Biochemist: The target is endoribonuclease YbeY, with this sequence: MRISVEVINRQRKIRVASKKVISRIKKIVSFLYETKDKKLSKITVKNPAFLLISVIFVGDQKMKELNSKYRGKNSVTDILSFPYLENEPSGNLFLGEIIINPKKVFSQAKQYNKTFWQELDRILAHGILHLLGYDHEVSDSEARKMRKLEQKILSNLKP

The starting minibinder is: SMEEAILKALKKEYGSLADRATVLSYKFKNGKYNVYAHLPKFLKEGGKEYIMKYRLEFKFNPKTGEIKDVIMRKKKIPRADLKAASIQ

A model of the two together, with the target as the first chain:
Amino acid sequence: MRISVEVINRQRKIRVASKKVISRIKKIVSFLYETKDKKLSKITVKNPAFLLISVIFVGDQKMKELNSKYRGKNSVTDILSFPYLENEPSGNLFLGEIIINPKKVFSQAKQYNKTFWQELDRILAHGILHLLGYDHEVSDSEARKMRKLEQKILSNLKP
Amino acid sequence: SMEEAILKALKKEYGSLADRATVLSYKFKNGKYNVYAHLPKFLKEGGKEYIMKYRLEFKFNPKTGEIKDVIMRKKKIPRADLKAASIQ
């Protein structure tokens, strides 16, 4: 199964190498595929030719606008994810869209005493799990399950 | 601005659906702009809030103000499913 990642960068505050983002997302999805993640396995039973993911990097003002429109919150957030999980007529499966504010990711990385790419990897893994339907707000048990899976993904990623 | 021109064209084409439109990207190519936009519509069903998200890709002619070659995807998303990654 092949993975196609589209990266659109609409901000200039933080340098983000698109080729590296694509590589990291492909590694995350491949790990979930190879370990036969239950949610990913369910949506790929028809053997799609490609899994499609869209990633868009935006600045503070655009993220505040989106967060207000979609979540009713007048604040900047780190990520918004929009699951689609739709088989397309082309034979591809569109997982959905991930919109990220890399400036927020950078400040979170400093707060957590991590590198930008360590924190961005966490944000990407979190976003992909949300596209698949994992939800950390249902219960403490579900939150622990999602966090444990994130940690497995991250331990499989190398610099 | 170009974003304002695109929003005006979206409002002309889609009316009130475009009231909350967000232009996510636009890129000049071959005399037109390739545009990505969201048009969210709020719904309430069974006491729960949903967003019907229209994802549009289209070409915008800056000289005529016309929108063409529209590809539209829509998805109804429970508003509660829209989460940030920060839990701290």

Structural biologist: None of these binders has been made or assayed, so every structure and binding effect is a prediction.

Biochemist: The first step is F42L+I51W. Better, worse or a tie?

Structural biologist: A predicted tie, so the starting design stays. In strand 2, binder Phe42 only grazes target Lys69, and leucine finds no lasting partner. In strand 3, tryptophan keeps Ile51's contact with target Tyr70, hydrogen-bonds to its backbone and reaches Lys69. Binder Lys75 loses its salt bridge to target Glu86, so gains and losses may cancel.

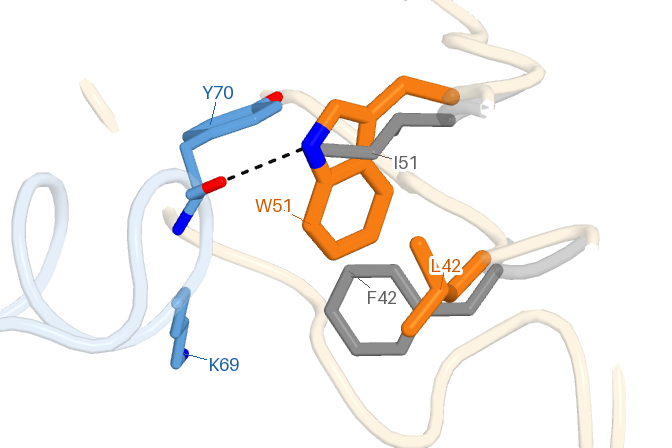
F42L+I51W beside target Lys69 and Tyr70, with old side chains gray, new ones orange and target residues blue. Dashes in these pictures mark polar contacts in a single prediction; some don't hold up in repeat predictions, and the text doesn't count them.

Biochemist: Is V23Q a stronger binder than the best design so far?

Structural biologist: No, it is predicted to be far weaker. Binder Val23, in strand 1, hydrogen-bonds through its backbone to target Lys62. The variant cannot be placed reliably, so its contacts are unknown. Valine favors strands, and glutamine may support this one less well.

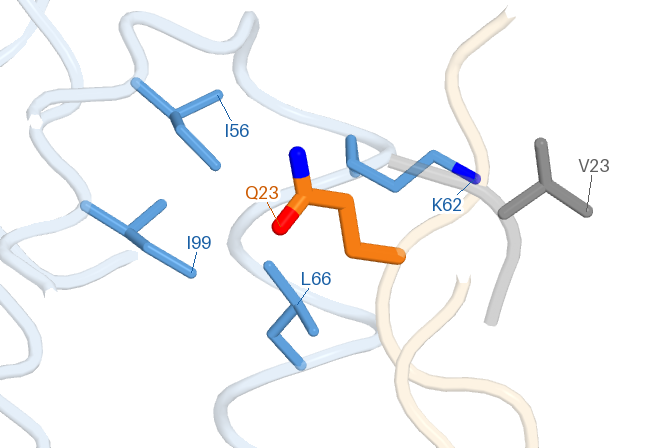
V23Q laid onto the earlier pose, with target Ile56, Lys62, Leu66 and Ile99.

Biochemist: Would ordering A21P+Y26E give me a better binder?

Structural biologist: No, an equivalent one is expected. Proline loses the backbone hydrogen bond from binder loop residue Ala21 to target Lys69. In strand 1, Glu26 forms a salt bridge with target Arg10, which tyrosine hardly reaches. The mutations may offset each other.

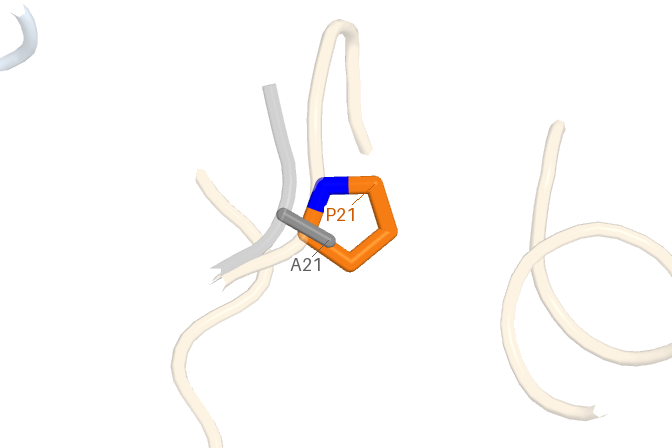
A21P, with no target residue close enough to draw.

Biochemist: Is Y26F worse at binding?

Structural biologist: No, they are predicted to be comparable. Without the hydroxyl, the ring rests against target Arg10 instead of skimming it, apparently for little benefit.

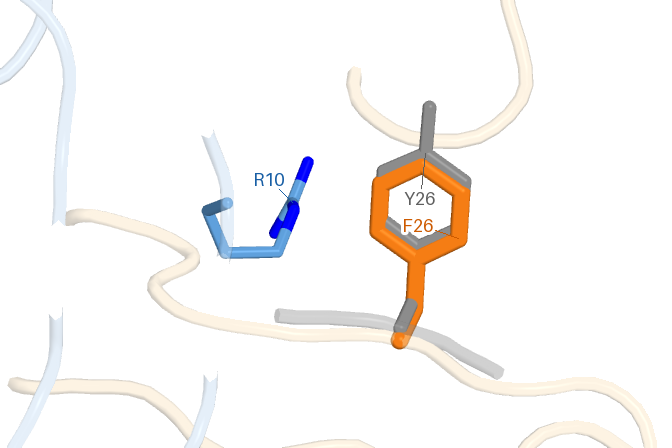
Y26F beside target Arg10.

Biochemist: Is K83H harmful or helpful?

Structural biologist: Neither, by prediction. Lys83, in the binder's tail, forms salt bridges with target Asp135 and Glu137 and touches His130. Histidine lies against all three plus His136 and hydrogen-bonds to Asp135, perhaps making up for the lost charge pairs.

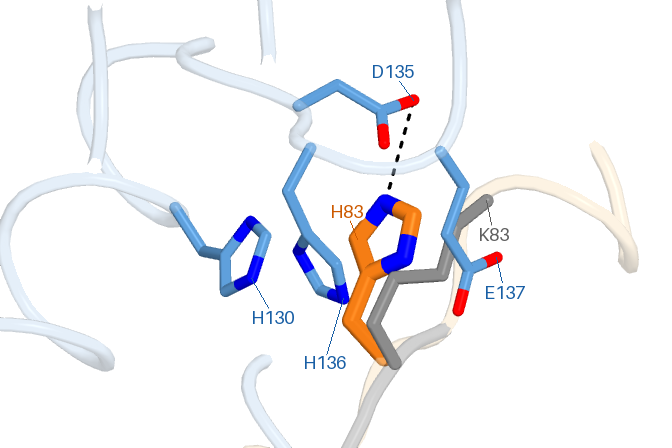
K83H among target His130, Asp135, His136 and Glu137.

Biochemist: How does L24F affect the bound state?

Structural biologist: It is predicted to be destabilised. Binder Leu24, in strand 1, sits on a hydrophobic patch of target Ile56, Leu66 and Ile99. Phenylalanine keeps those partners and adds a backbone hydrogen bond to target Arg10, but neighbouring Val23 loses its bond to target Lys62. The larger ring may displace the strand.

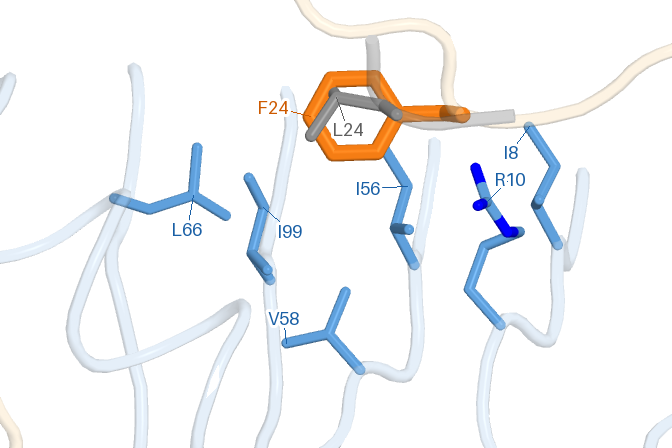
L24F with target Ile8, Arg10, Ile56, Val58, Leu66 and Ile99.

Biochemist: How would you tag E3Q: better, worse or tie?

Structural biologist: A computed tie. Binder Glu3, in helix 1, pairs with target Lys62 but also lies near the negative Glu65. Neutral glutamine gives up attraction and repulsion alike, which may explain the balance. The starting design still stands.

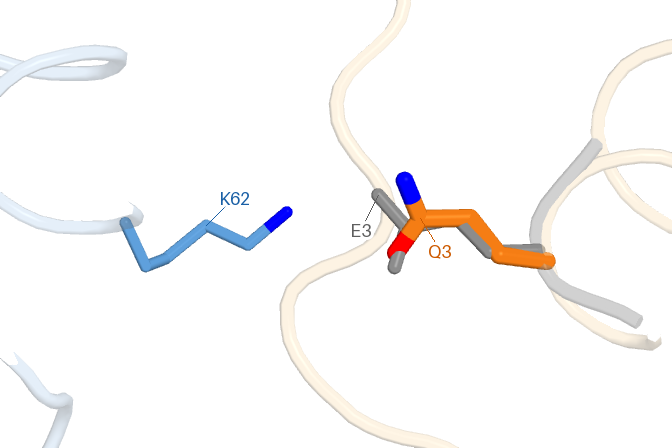
E3Q beside target Lys62.

Biochemist: Does T22V bind more strongly?

Structural biologist: Yes, it is predicted to, and it becomes the best design so far. Binder Thr22, in strand 1, touches target Lys62 and Leu66 and hydrogen-bonds to Lys69. Valine gives up that bond but nestles against all three and Glu65. This helix face probably suits a nonpolar group, since lysine and glutamate offer hydrocarbon stems beside the leucine.

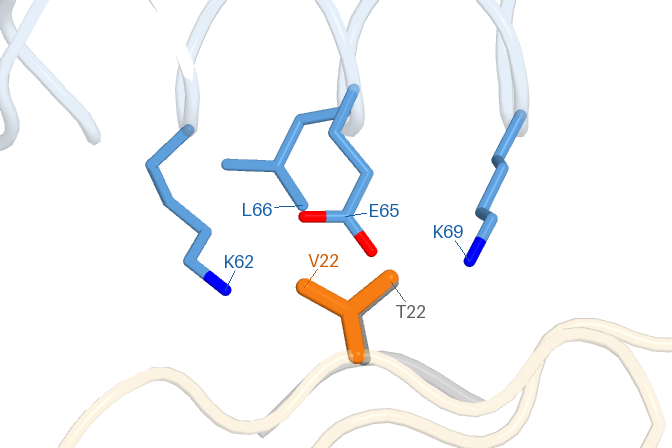
T22V against target Lys62, Glu65, Leu66 and Lys69.

Biochemist: Would adding H38M give me a better binder than I have now?

Structural biologist: No, a far worse one is predicted. Binder His38, in strand 2, hydrogen-bonds to target Tyr70 and Glu97. Methionine lies against target Tyr70 and Phe82 but makes neither bond, probably leaving polar groups poorly satisfied within the interface.

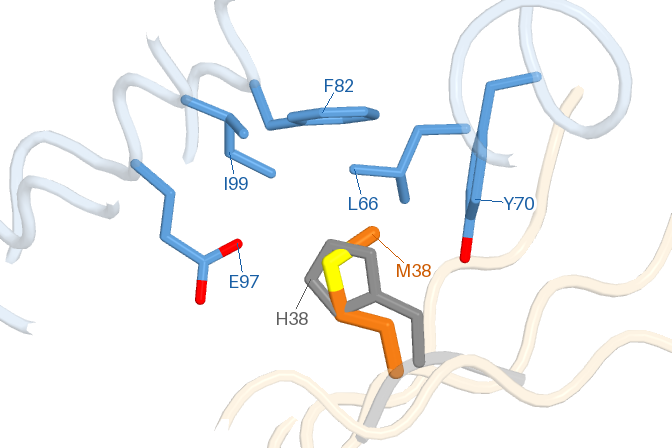
H38M with target Leu66, Tyr70, Phe82, Glu97 and Ile99.

Biochemist: Does R20Y bind worse than the best design so far?

Structural biologist: No, the two are modelled as comparable. Arg20, in a binder loop, leans on target Lys69 and hydrogen-bonds to its backbone. Tyrosine only brushes that lysine, suggesting these contacts contribute little.

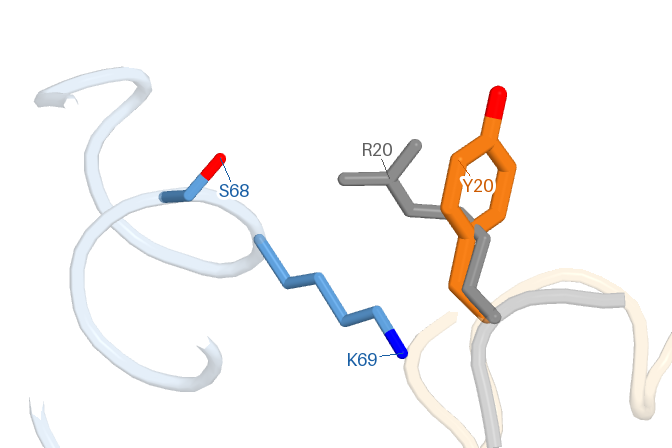
R20Y near target Ser68 and Lys69.

Biochemist: Does K53N harm or help?

Structural biologist: It helps, according to the prediction, and is carried forward. Binder Lys53, in strand 3, touches target Tyr70 and Phe82, hydrogen-bonds to Tyr84 and forms a salt bridge with Glu97. Asparagine loses the bridge and the Phe82 contact but hydrogen-bonds to both tyrosines, with a backbone bond to Tyr84 too. A short amide seems to fit these aromatic neighbours better than a long charged chain.

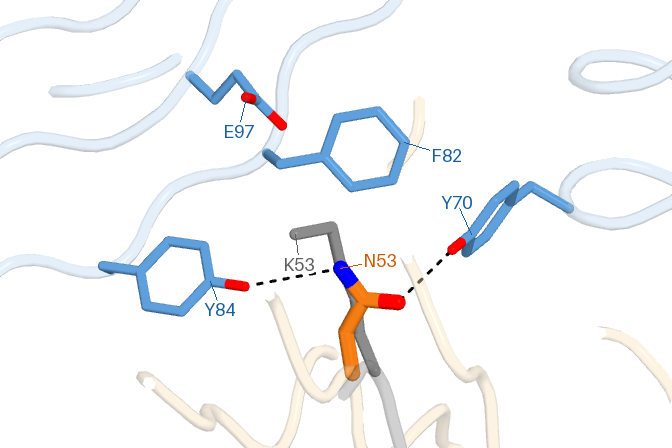
K53N with target Tyr70, Phe82, Tyr84 and Glu97.

Biochemist: What does K75A do to the bound state?

Structural biologist: Its computed stability is essentially unaltered. Binder Lys75, in strand 5, pairs with target Glu86 and hydrogen-bonds to the backbone of Tyr84. Alanine merely touches Tyr84. Those polar bonds may gain little over contact with water. Lysine stays.

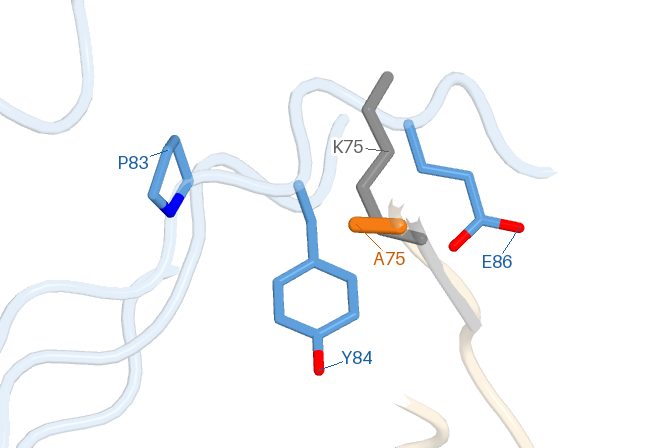
K75A near target Pro83, Tyr84 and Glu86.

Biochemist: The next step is S25D+Y36L. Better, worse or tie?

Structural biologist: Better, as predicted, and both mutations are kept. In strand 1, binder Ser25 scarcely reaches target Ile8 and Arg10, whereas aspartate contacts both and forms a salt bridge with the arginine. In strand 2, Tyr36 touches target Glu6 and Ile8 and hydrogen-bonds to Glu6, while leucine settles on target Ile56 instead. Charge pairing and hydrophobic fit could each help, but neither mutation appears alone, so the credit can't be assigned.

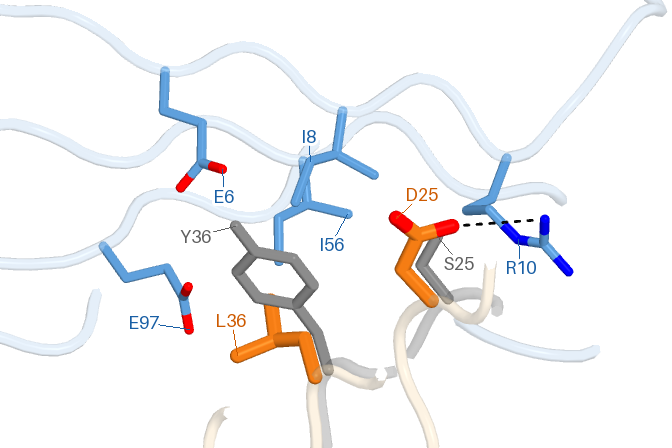
S25D+Y36L with target Glu6, Ile8, Arg10, Ile56 and Glu97.

Biochemist: Is I87D stronger than that design?

Structural biologist: No, predicted binding is equivalent. Ile87, in the binder's tail, has only glancing contact with target Tyr112 and Arg122. Aspartate instead forms salt bridges with target Arg71 and Lys73, whose benefit may be spent on shedding water and ordering the tail.

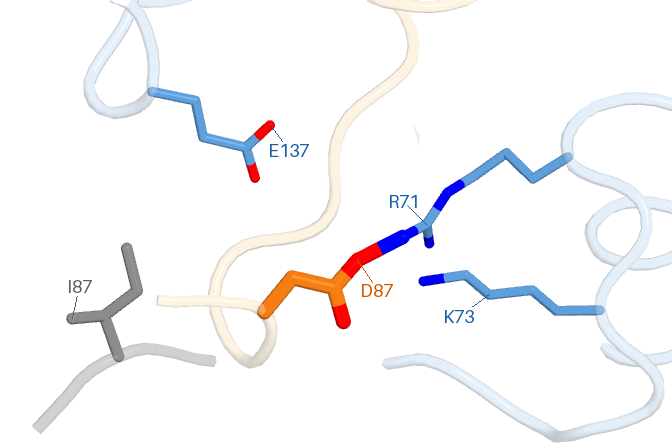
I87D with target Arg71, Lys73 and Glu137, the old binder laid onto the new pose.

Biochemist: Would I get a better binder by ordering Q88F?

Structural biologist: No, expect an equivalent one. The binder's terminal Gln88 just grazes target Tyr112, and phenylalanine finds no stable resting place, so little seems to be at stake.

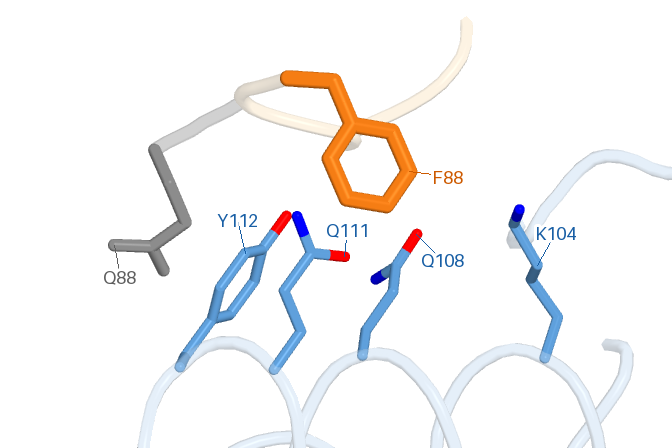
Q88F with target Lys104, Gln108, Gln111 and Tyr112, the old binder laid onto the new pose.

Biochemist: Is L24Y+I51L worse at binding?

Structural biologist: Yes, it is predicted to be worse. Binder Tyr24 keeps leucine's hydrophobic partners and adds a backbone bond to target Arg10, while Leu51 touches target Phe82 as well as Tyr70. However, binder Ala21 loses its bond to target Lys69, and Val22 its contact with target Lys62. The resemblance to L24F suggests that a ring at 24 disturbs strand 1, though I51L may contribute.

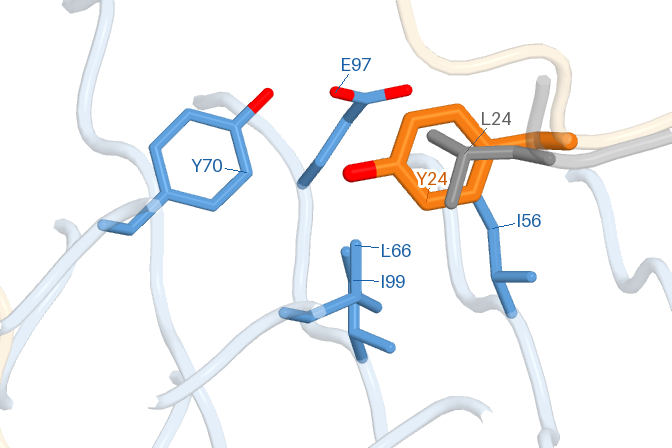
L24Y with target Ile56, Leu66, Tyr70, Glu97 and Ile99.

Biochemist: And K83Y, harmful or helpful?

Structural biologist: Neither, as modelled. Tyrosine abandons lysine's salt bridges with target Asp135 and Glu137 and lies against Arg71. The tail rearranges, with binder Leu82 switching its backbone bond from target Arg71 to Ser81, and Ala85 bonding to target His126 in place of Asp78. That adaptability may cushion the loss.

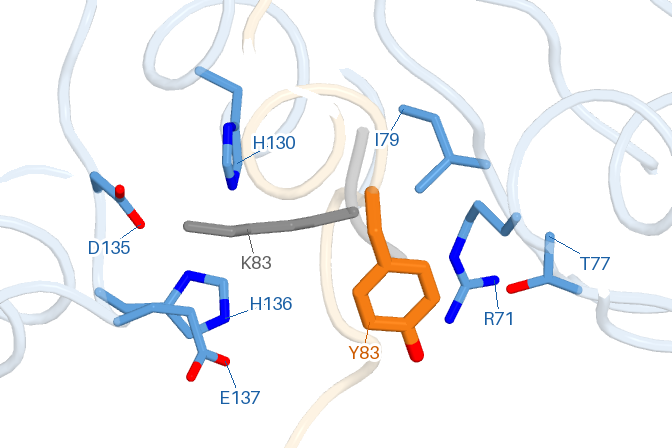
K83Y with target Arg71, Thr77, Ile79, His130, Asp135, His136 and Glu137.

Biochemist: Which design is best overall?

Structural biologist: The one carrying T22V+S25D+Y36L+K53N. It is predicted to bind far better than the start, with a confidently modelled interface: SMEEAILKALKKEYGSLADRAVVLDYKFKNGKYNVLAHLPKFLKEGGKEYIMNYRLEFKFNPKTGEIKDVIMRKKKIPRADLKAASIQ

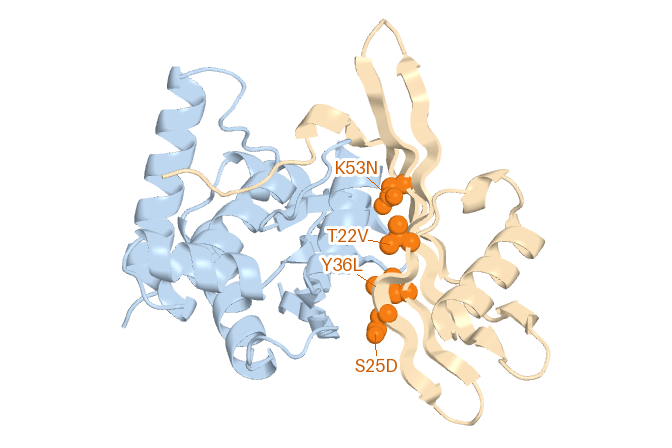
The final complex, with the target pale blue, the binder pale orange and side chains that differ from the start as orange spheres.

Biochemist: So what does this target want from a binder?

Structural biologist: The predictions favor compact, well-matched side chains on the binder's first three strands. Val22 and Leu24 supply aliphatic contact around target Leu66, with Leu24 also covering Ile56 and Ile99, and Val23 between them holds a backbone bond to target Lys62. Asp25 and Leu36 are favored as a pair, facing target Arg10 and Ile56 respectively. Around target Tyr70, Tyr84 and Glu97, the preference is for hydrogen-bonding partners, supplied by binder His38 and Asn53.

On the binder, the predictions argue against aromatic rings at 24, glutamine at 23 and methionine at 38. The mutations at 3, 20, 26 and 75, and in the tail, leave computed binding about level even when salt bridges come or go, so an extra contact is not in itself a reason to expect tighter binding.